# Shaping a nanobody against a DUF3253 protein

The starting design is a 126-residue nanobody set against a largely helical patch on a DUF3253 domain-containing protein from Algoriphagus. The structures here are computed, and every verdict on binding is a prediction drawn from a modeled interface, not a measurement.

Target: MDILETAILEMCRKYQAKSFPPSEVVQSMYPVDWKYFTEEVNQKAWELYQKGVVCLTQDGKAVDKNHFPKAEFLIYKPKDSKK

Starting nanobody: QVQLVESGGGLVQPGGSLRLSCAASGSDSILYDMGWYRQAPGKQRELVAHILSRGSIVYADSVKGRFTISRDNAKNTVYLQMNSLKPEDTAVYYCNERLYELDDDDGRLTPLKESWGQGTQVTVSS

Predicted structure:
Amino acid sequence: MDILETAILEMCRKYQAKSFPPSEVVQSMYPVDWKYFTEEVNQKAWELYQKGVVCLTQDGKAVDKNHFPKAEFLIYKPKDSKK
Amino acid sequence: QVQLVESGGGLVQPGGSLRLSCAASGSDSILYDMGWYRQAPGKQRELVAHILSRGSIVYADSVKGRFTISRDNAKNTVYLQMNSLKPEDTAVYYCNERLYELDDDDGRLTPLKESWGQGTQVTVSS
Repeated sequence: MDILETAILEMCRKYQAKSFPPSEVVQSMYPVDWKYFTEEVNQKAWELYQKGVVCLTQDGKAVDKNHFPKAEFLIYKPKDSKK
Repeated sequence: QVQLVESGGGLVQPGGSLRLSCAASGSDSILYDMGWYRQAPGKQRELVAHILSRGSIVYADSVKGRFTISRDNAKNTVYLQMNSLKPEDTAVYYCNERLYELDDDDGRLTPLKESWGQGTQVTVSS
């Protein structure tokens, strides 16, 4: 698991099913340089979404799994759905 | 103690090539990013290229397609192959490494330290 995937999942744990933007992940890791990492963290979030590890939303709706989003999206990880 | 050592700088004509290398003196962490920044006189330091553990790579837009970063894990060494060099690439190039630790009980990614090399001069001039 690469460090960006680790950082996304760590932030999911911090937010406990609340949503956050991918930029917050890289802003936490790279306070000065985070913009250089934006495209890569978006791609990693998309990959995790394809694997069913996280959920992605735009305007409160699930992102279409067949089309990589061109606009900003949010990440969240649901709490264990089988309480 | 981690100590970064750069080499490979020098004077080259426009359109030429150089290869920088950076050897770290050792760390057991598998959570790292490592790469290169550069600073021209009177300018702020800027990111050039970074390789993240397990293979993600980030380039500045100004060097995409011309520079290639790679890592030899057996030697704990990162290389920057610089092709099609331009006068605006003239700068001191610094190796940089950031180490992280995953706290296994709460899953937190914890920063450990950031290290810099001494810098190697790259000059692109006719």

Residues are numbered sequentially along each chain, with no antibody numbering scheme. The binder's L31 (CDR1), L52 (CDR2), and Y100 and L109 (CDR3) gather around the target's helical I3. Binder D33 hydrogen bonds to target Y30, while the target's own D33 meets binder Y37 and R98. Binder L47 and V58 cover target Y36 and F37. Each variant is compared with the working design, the best so far, and every swap is in the binder.

1. What do L31→E, R108→N and L109→I do together? They are expected to hurt. L31 lay against target I3, R108 brushed target E10, and L109 covered target I3, A7 and M29. The variant has no reliable placement, so its contacts are unknown, but a charged glutamate plausibly suits I3 poorly.

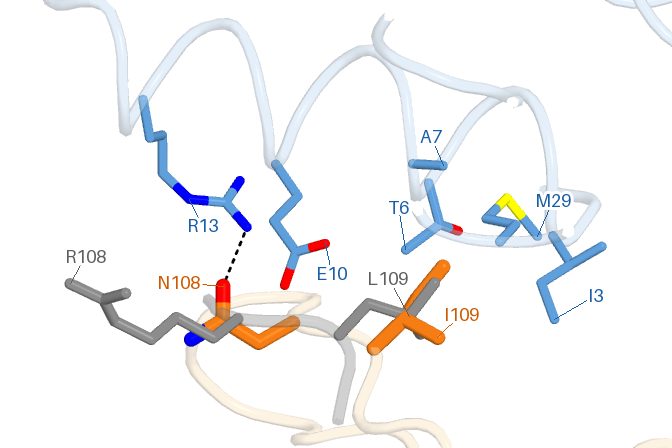
L109→I and R108→N near target I3, A7, E10 and M29, with old side chains gray, new ones orange and target residues blue. Only one of the repeated predictions is pictured each time, with dashes for its possible hydrogen bonds; the text follows the consensus of the predictions, so the two can differ.

2. How about L52→Y, S53→G and Y100→A? This set is expected to hurt badly. L52 sat against target I3 and L4, with S53 at the margin, and Y100 touched target I3 and M29. No trustworthy arrangement emerges. Losing a ring on one side of I3 while adding bulk on another may spoil the fit.

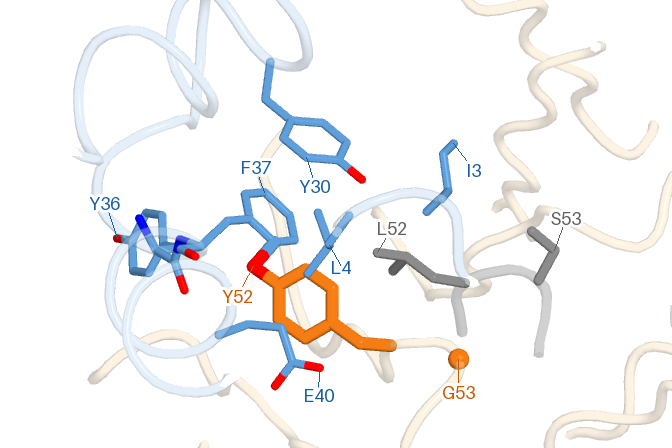
L52→Y and S53→G near target I3, L4 and F37.

3. What happens with Y100→F and P111→A? The pair is expected to help, and joins the working design. Without its hydroxyl, F100 gives up a hydrogen bond to the target's M29 backbone, but keeps I3 and M29 and adds Y30, suggesting that nonpolar contact is enough here. A111 only grazes target M29. Elsewhere, CDR3 gains hydrogen bonds to target M11, K14 and Y15, so the benefit may partly come from the loop resettling.

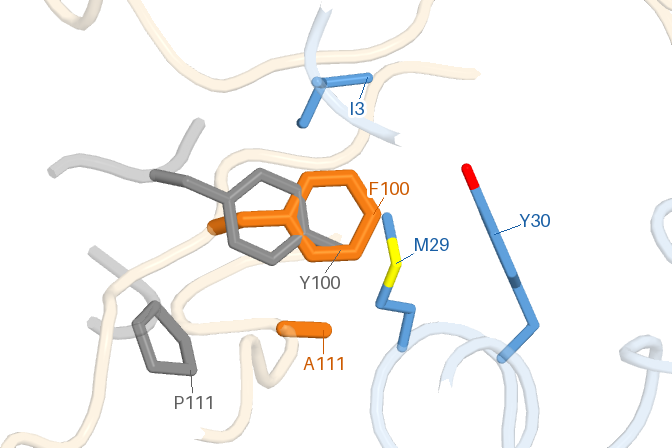
Y100→F and P111→A with target I3, M29 and Y30.

4. Where do R54→S and G107→P lead? The prediction is that they hurt. R54 in CDR2 reached target M1 and D2, whereas the short serine keeps only D2. G107 made a backbone hydrogen bond with target M11, while proline, which has no backbone NH, just skims target E10. Binder S56 also loses its bond to target D2. Either swap could be responsible.

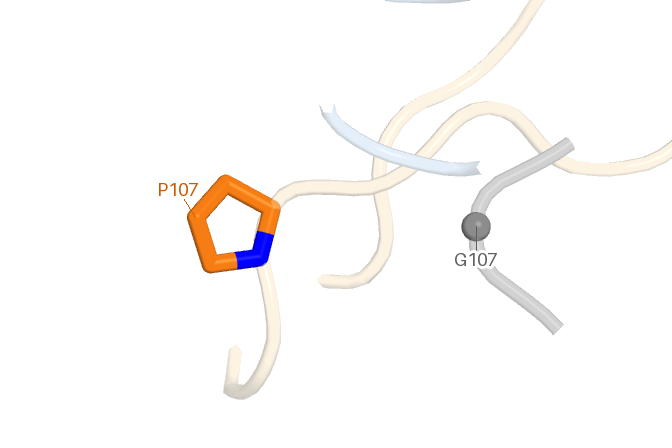
G107→P, with the old binder laid onto the new pose and no target residue close enough to draw.

5. What follows from L102→M, D104→G and A111→E? These CDR3 swaps are expected to hurt. L102 rested on target E10, and the other positions lightly touched the target, but none of the replacements holds a steady contact. The binder shifts, parting its L31 from target I3 and breaking its Y37 bond to target D33. A change in loop shape could explain such distant effects.

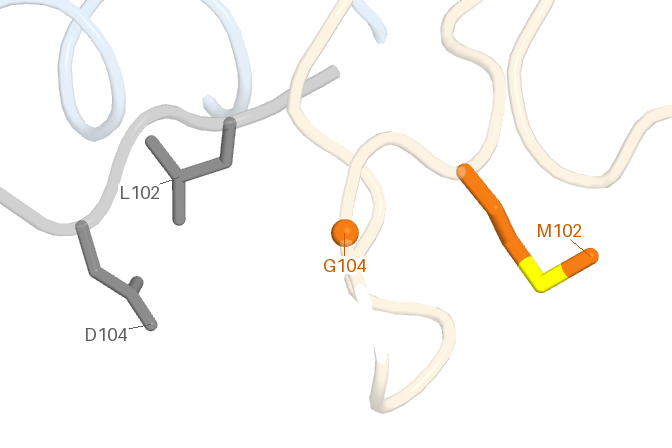
L102→M and D104→G, with the old binder laid onto the new pose and no target residue in range.

6. How does the design take D33→Y and D106→N? They are expected to hurt a great deal. Binder D33 hydrogen bonded to target Y30, while D106 only brushed target K14. The model cannot place this variant with confidence. Putting a large ring where a small acid accepted a hydrogen bond is the likelier cause, though it is not tested alone.

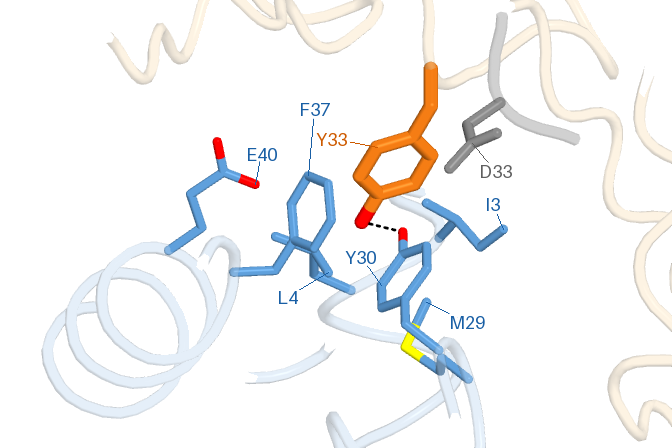
D33→Y near target I3, Y30 and F37.

7. And Y32→M, L102→N and G107→R? Together they are predicted to hurt. Y32's light touch on target I3, L102's contact with target E10 and G107's bond to target M11 all disappear as the binder moves. Binder Y37 also leaves target D33. Arginine may be a poor neighbor for the target's positive R13 and K14, but the shift obscures individual effects.

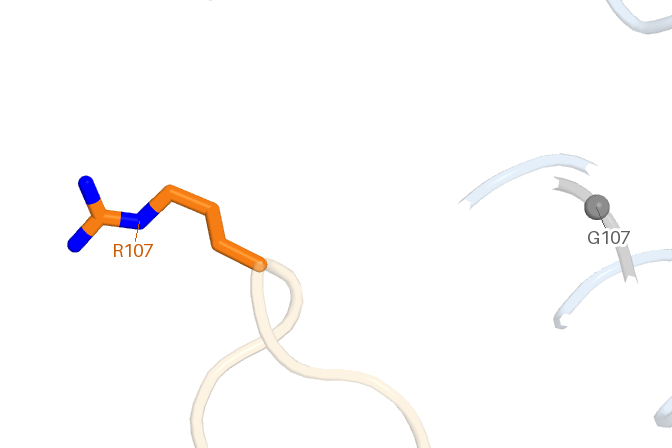
G107→R, with the old binder laid onto the new pose and no target residue near enough to show.

8. What comes of Y32→S and R108→M? Expect these to hurt. Serine grazes target I3 just as tyrosine did, so the visible difference lies in CDR3. R108 formed a salt bridge with target E24 and a hydrogen bond to target Y15. Uncharged methionine lies against target M11, K14 and S28 but makes neither bond, which probably costs the variant.

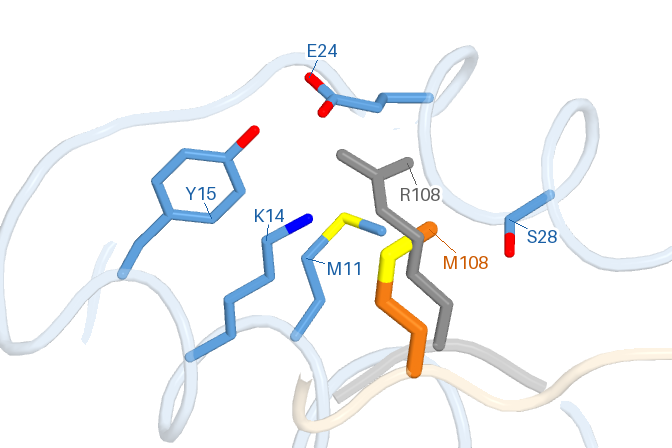
R108→M among target M11, K14, Y15, E24 and S28.

9. How does D33→Y fare alongside R98→V and T110→L? The combination is expected to hurt severely. Binder D33 and R98 both met target Y30, R98 paired with target D33, and T110 skimmed target S28. No dependable binding geometry remains. This is another large setback involving tyrosine at binder position 33, although valine also removes the charge at 98.

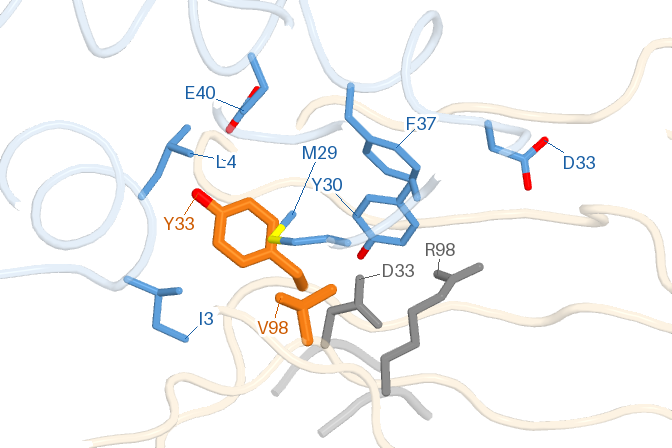
D33→Y and R98→V near target Y30 and D33.

10. What about R54→S with V58→I? These CDR2 swaps are predicted to hurt. I58 touches target F37 and E40 as valine did, but S54 loses target M1 and scarcely reaches D2. The binder shifts, and its L52 leaves target I3. R54→S also appears in variant 4, hinting that a long, positive side chain suits the target's acidic D2.

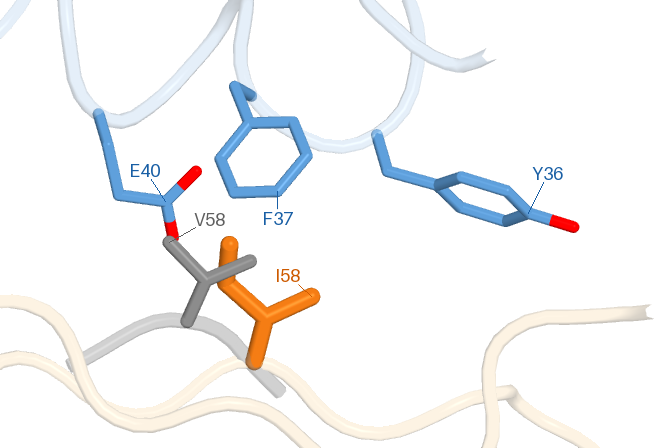
V58→I beside target Y36, F37 and E40.

11. What is the effect of L31→F, L102→I and G107→P? They are expected to help, and all are carried forward. The larger F31 keeps target I3 and extends to T6, while I102 stays on target E10. P107 trades glycine's backbone bond for contact with target R13 and K14, and binder D106 gains a salt bridge to K14. Proline may steady the loop, but since it also appears in variant 4, its value may depend on the accompanying swaps.

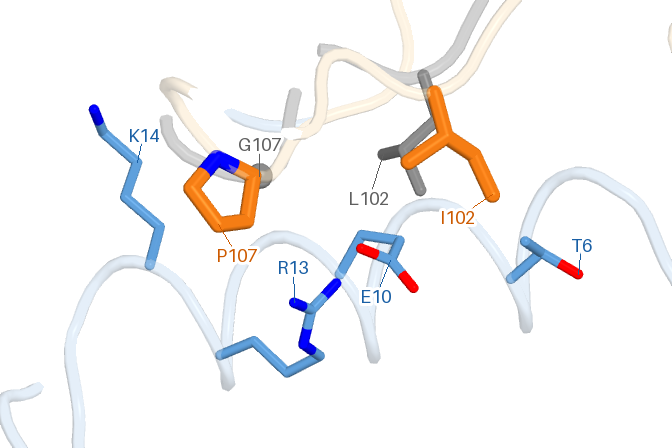
G107→P and L102→I with target T6, E10, R13 and K14.

12. What do the conservative swaps L52→I and I102→V bring? They are expected to hurt. Position 52 still meets target I3, L4 and F37, and position 102 still meets target E10. Binder S56 loses a backbone hydrogen bond to target D2, but otherwise the contacts do little to explain the result.

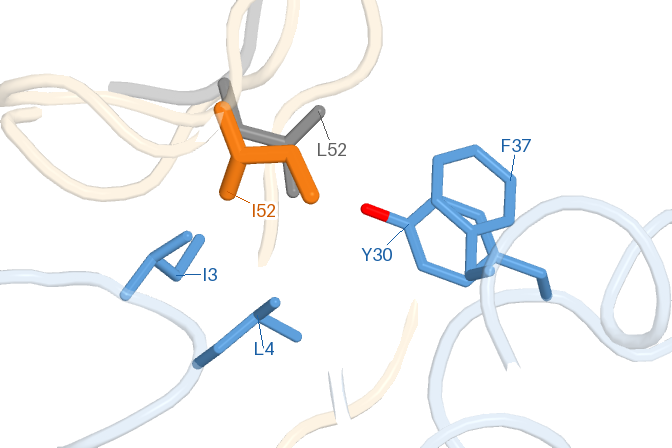
L52→I among target I3, L4, Y30 and F37.

13. How do D28→I, R98→K and D104→E play out? The prediction is that they help, so they enter the working design. Binder position 28 has no steady contact before or after. K98 stays against target Y30 but loses arginine's salt bridge to target D33. E104, a carbon longer than aspartate, gains a salt bridge to target R13. That pairing may contribute, as may binder D61 no longer sitting near the like-charged target E39.

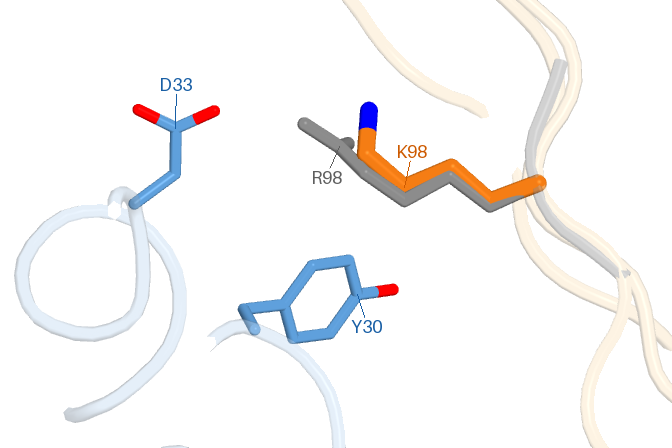
R98→K beside target Y30 and D33.

14. What results from D33→L, L52→V and F100→W? These are expected to hurt heavily, and the variant's position on the target is uncertain. Leucine cannot reproduce binder D33's hydrogen bond to target Y30. Valine offers less reach toward target I3, L4 and F37, and tryptophan may crowd the spot F100 filled by target I3, M29 and Y30.

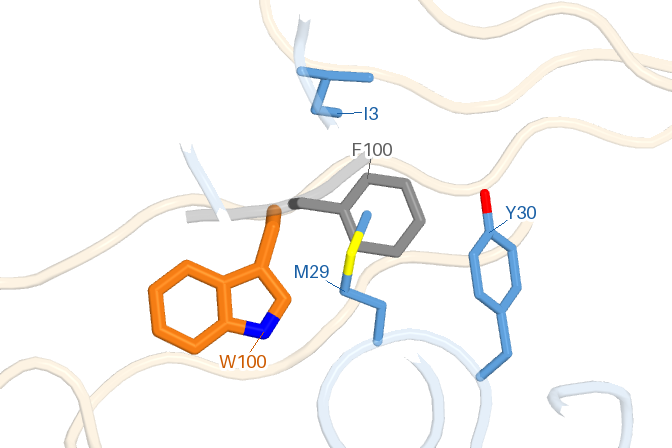
F100→W near target I3, M29 and Y30, with the variant laid onto the earlier design's pose.

15. What of the adjacent swaps S56→N, I57→N and V58→I? They are predicted to hurt sharply. S56 hydrogen bonded to target D2, whereas N56 bonds to target E40 instead. N57 loses isoleucine's faint touch on E40, and I58 keeps valine's partners. Binder L52 leaves target I3 and L47 leaves target F37, suggesting that the new polar bonds do not make up for lost nonpolar contact.

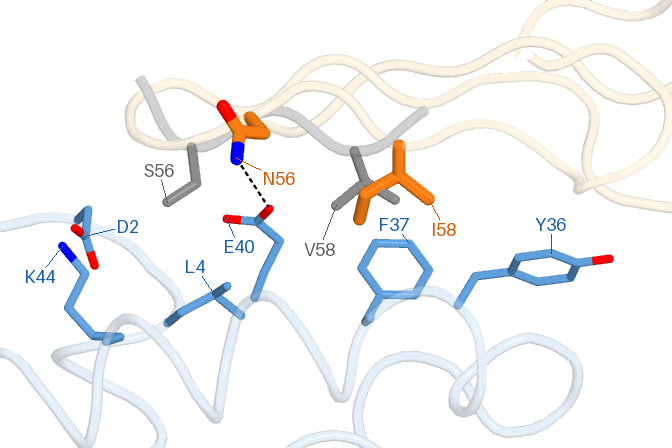
V58→I and S56→N near target D2, Y36, F37 and E40.

16. How do D33→F, D106→W and P107→E compare? They are expected to hurt greatly. The binder shifts, and its F33 meets target I3 in place of Y30. W106 exchanges a salt bridge with target K14 for contact with M1 and D2, while E107 replaces proline's packing with a backbone bond to target R13. Binder L52 loses target I3 and L4, so the rearrangement appears to disrupt the nonpolar center.

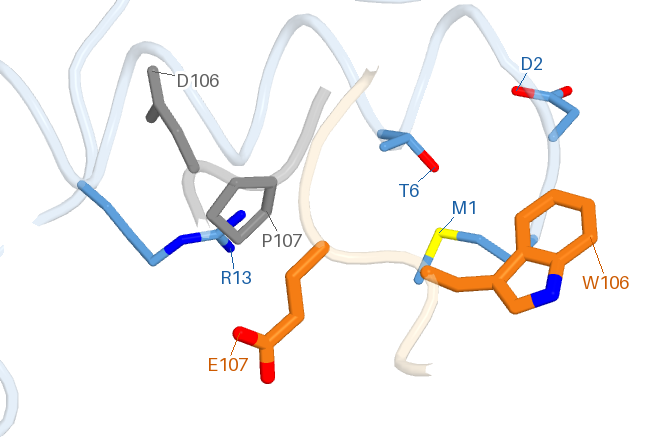
P107→E and D106→W with target M1, D2, T6 and R13, the old binder laid onto the new pose.

The best design is variant 13, which carries D28→I, L31→F, R98→K, Y100→F, L102→I, D104→E, G107→P and P111→A. Its interface is modeled with confidence, and it is predicted to bind far better than the start.

Final nanobody: QVQLVESGGGLVQPGGSLRLSCAASGSISIFYDMGWYRQAPGKQRELVAHILSRGSIVYADSVKGRFTISRDNAKNTVYLQMNSLKPEDTAVYYCNEKLFEIDEDDPRLTALKESWGQGTQVTVSS

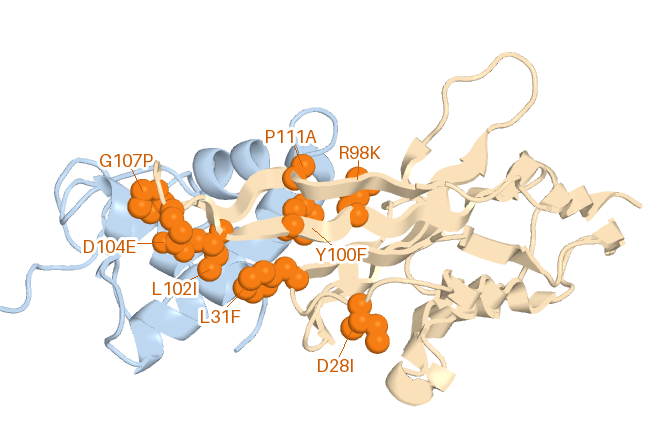
The final complex, with the target pale blue, the binder pale orange and side chains that differ from the start as orange spheres.

What does this target want? The predictions favor a nonpolar ring of binder residues around target I3: phenylalanine at 31 and 100, leucine at 52 and 109. They also favor binder L47 and V58 over target Y36 and F37, with binder Y37 bonding to target D33.

Around that center, the favored binder has a long R54 and a small S56 by target D2, and aspartate at 33 for target Y30. Its CDR3 offers acids at 104 and 106 to target R13 and K14, followed by proline at 107 and arginine at 108.

The clearest thing to avoid is a bulky or nonpolar replacement for binder D33, since every variant carrying one is predicted to do far worse. Shortening R54, reshaping L52 or enlarging V58 also looks unfavorable. Because swaps always come in groups, these preferences are inferences about each position, and no single swap can claim the credit.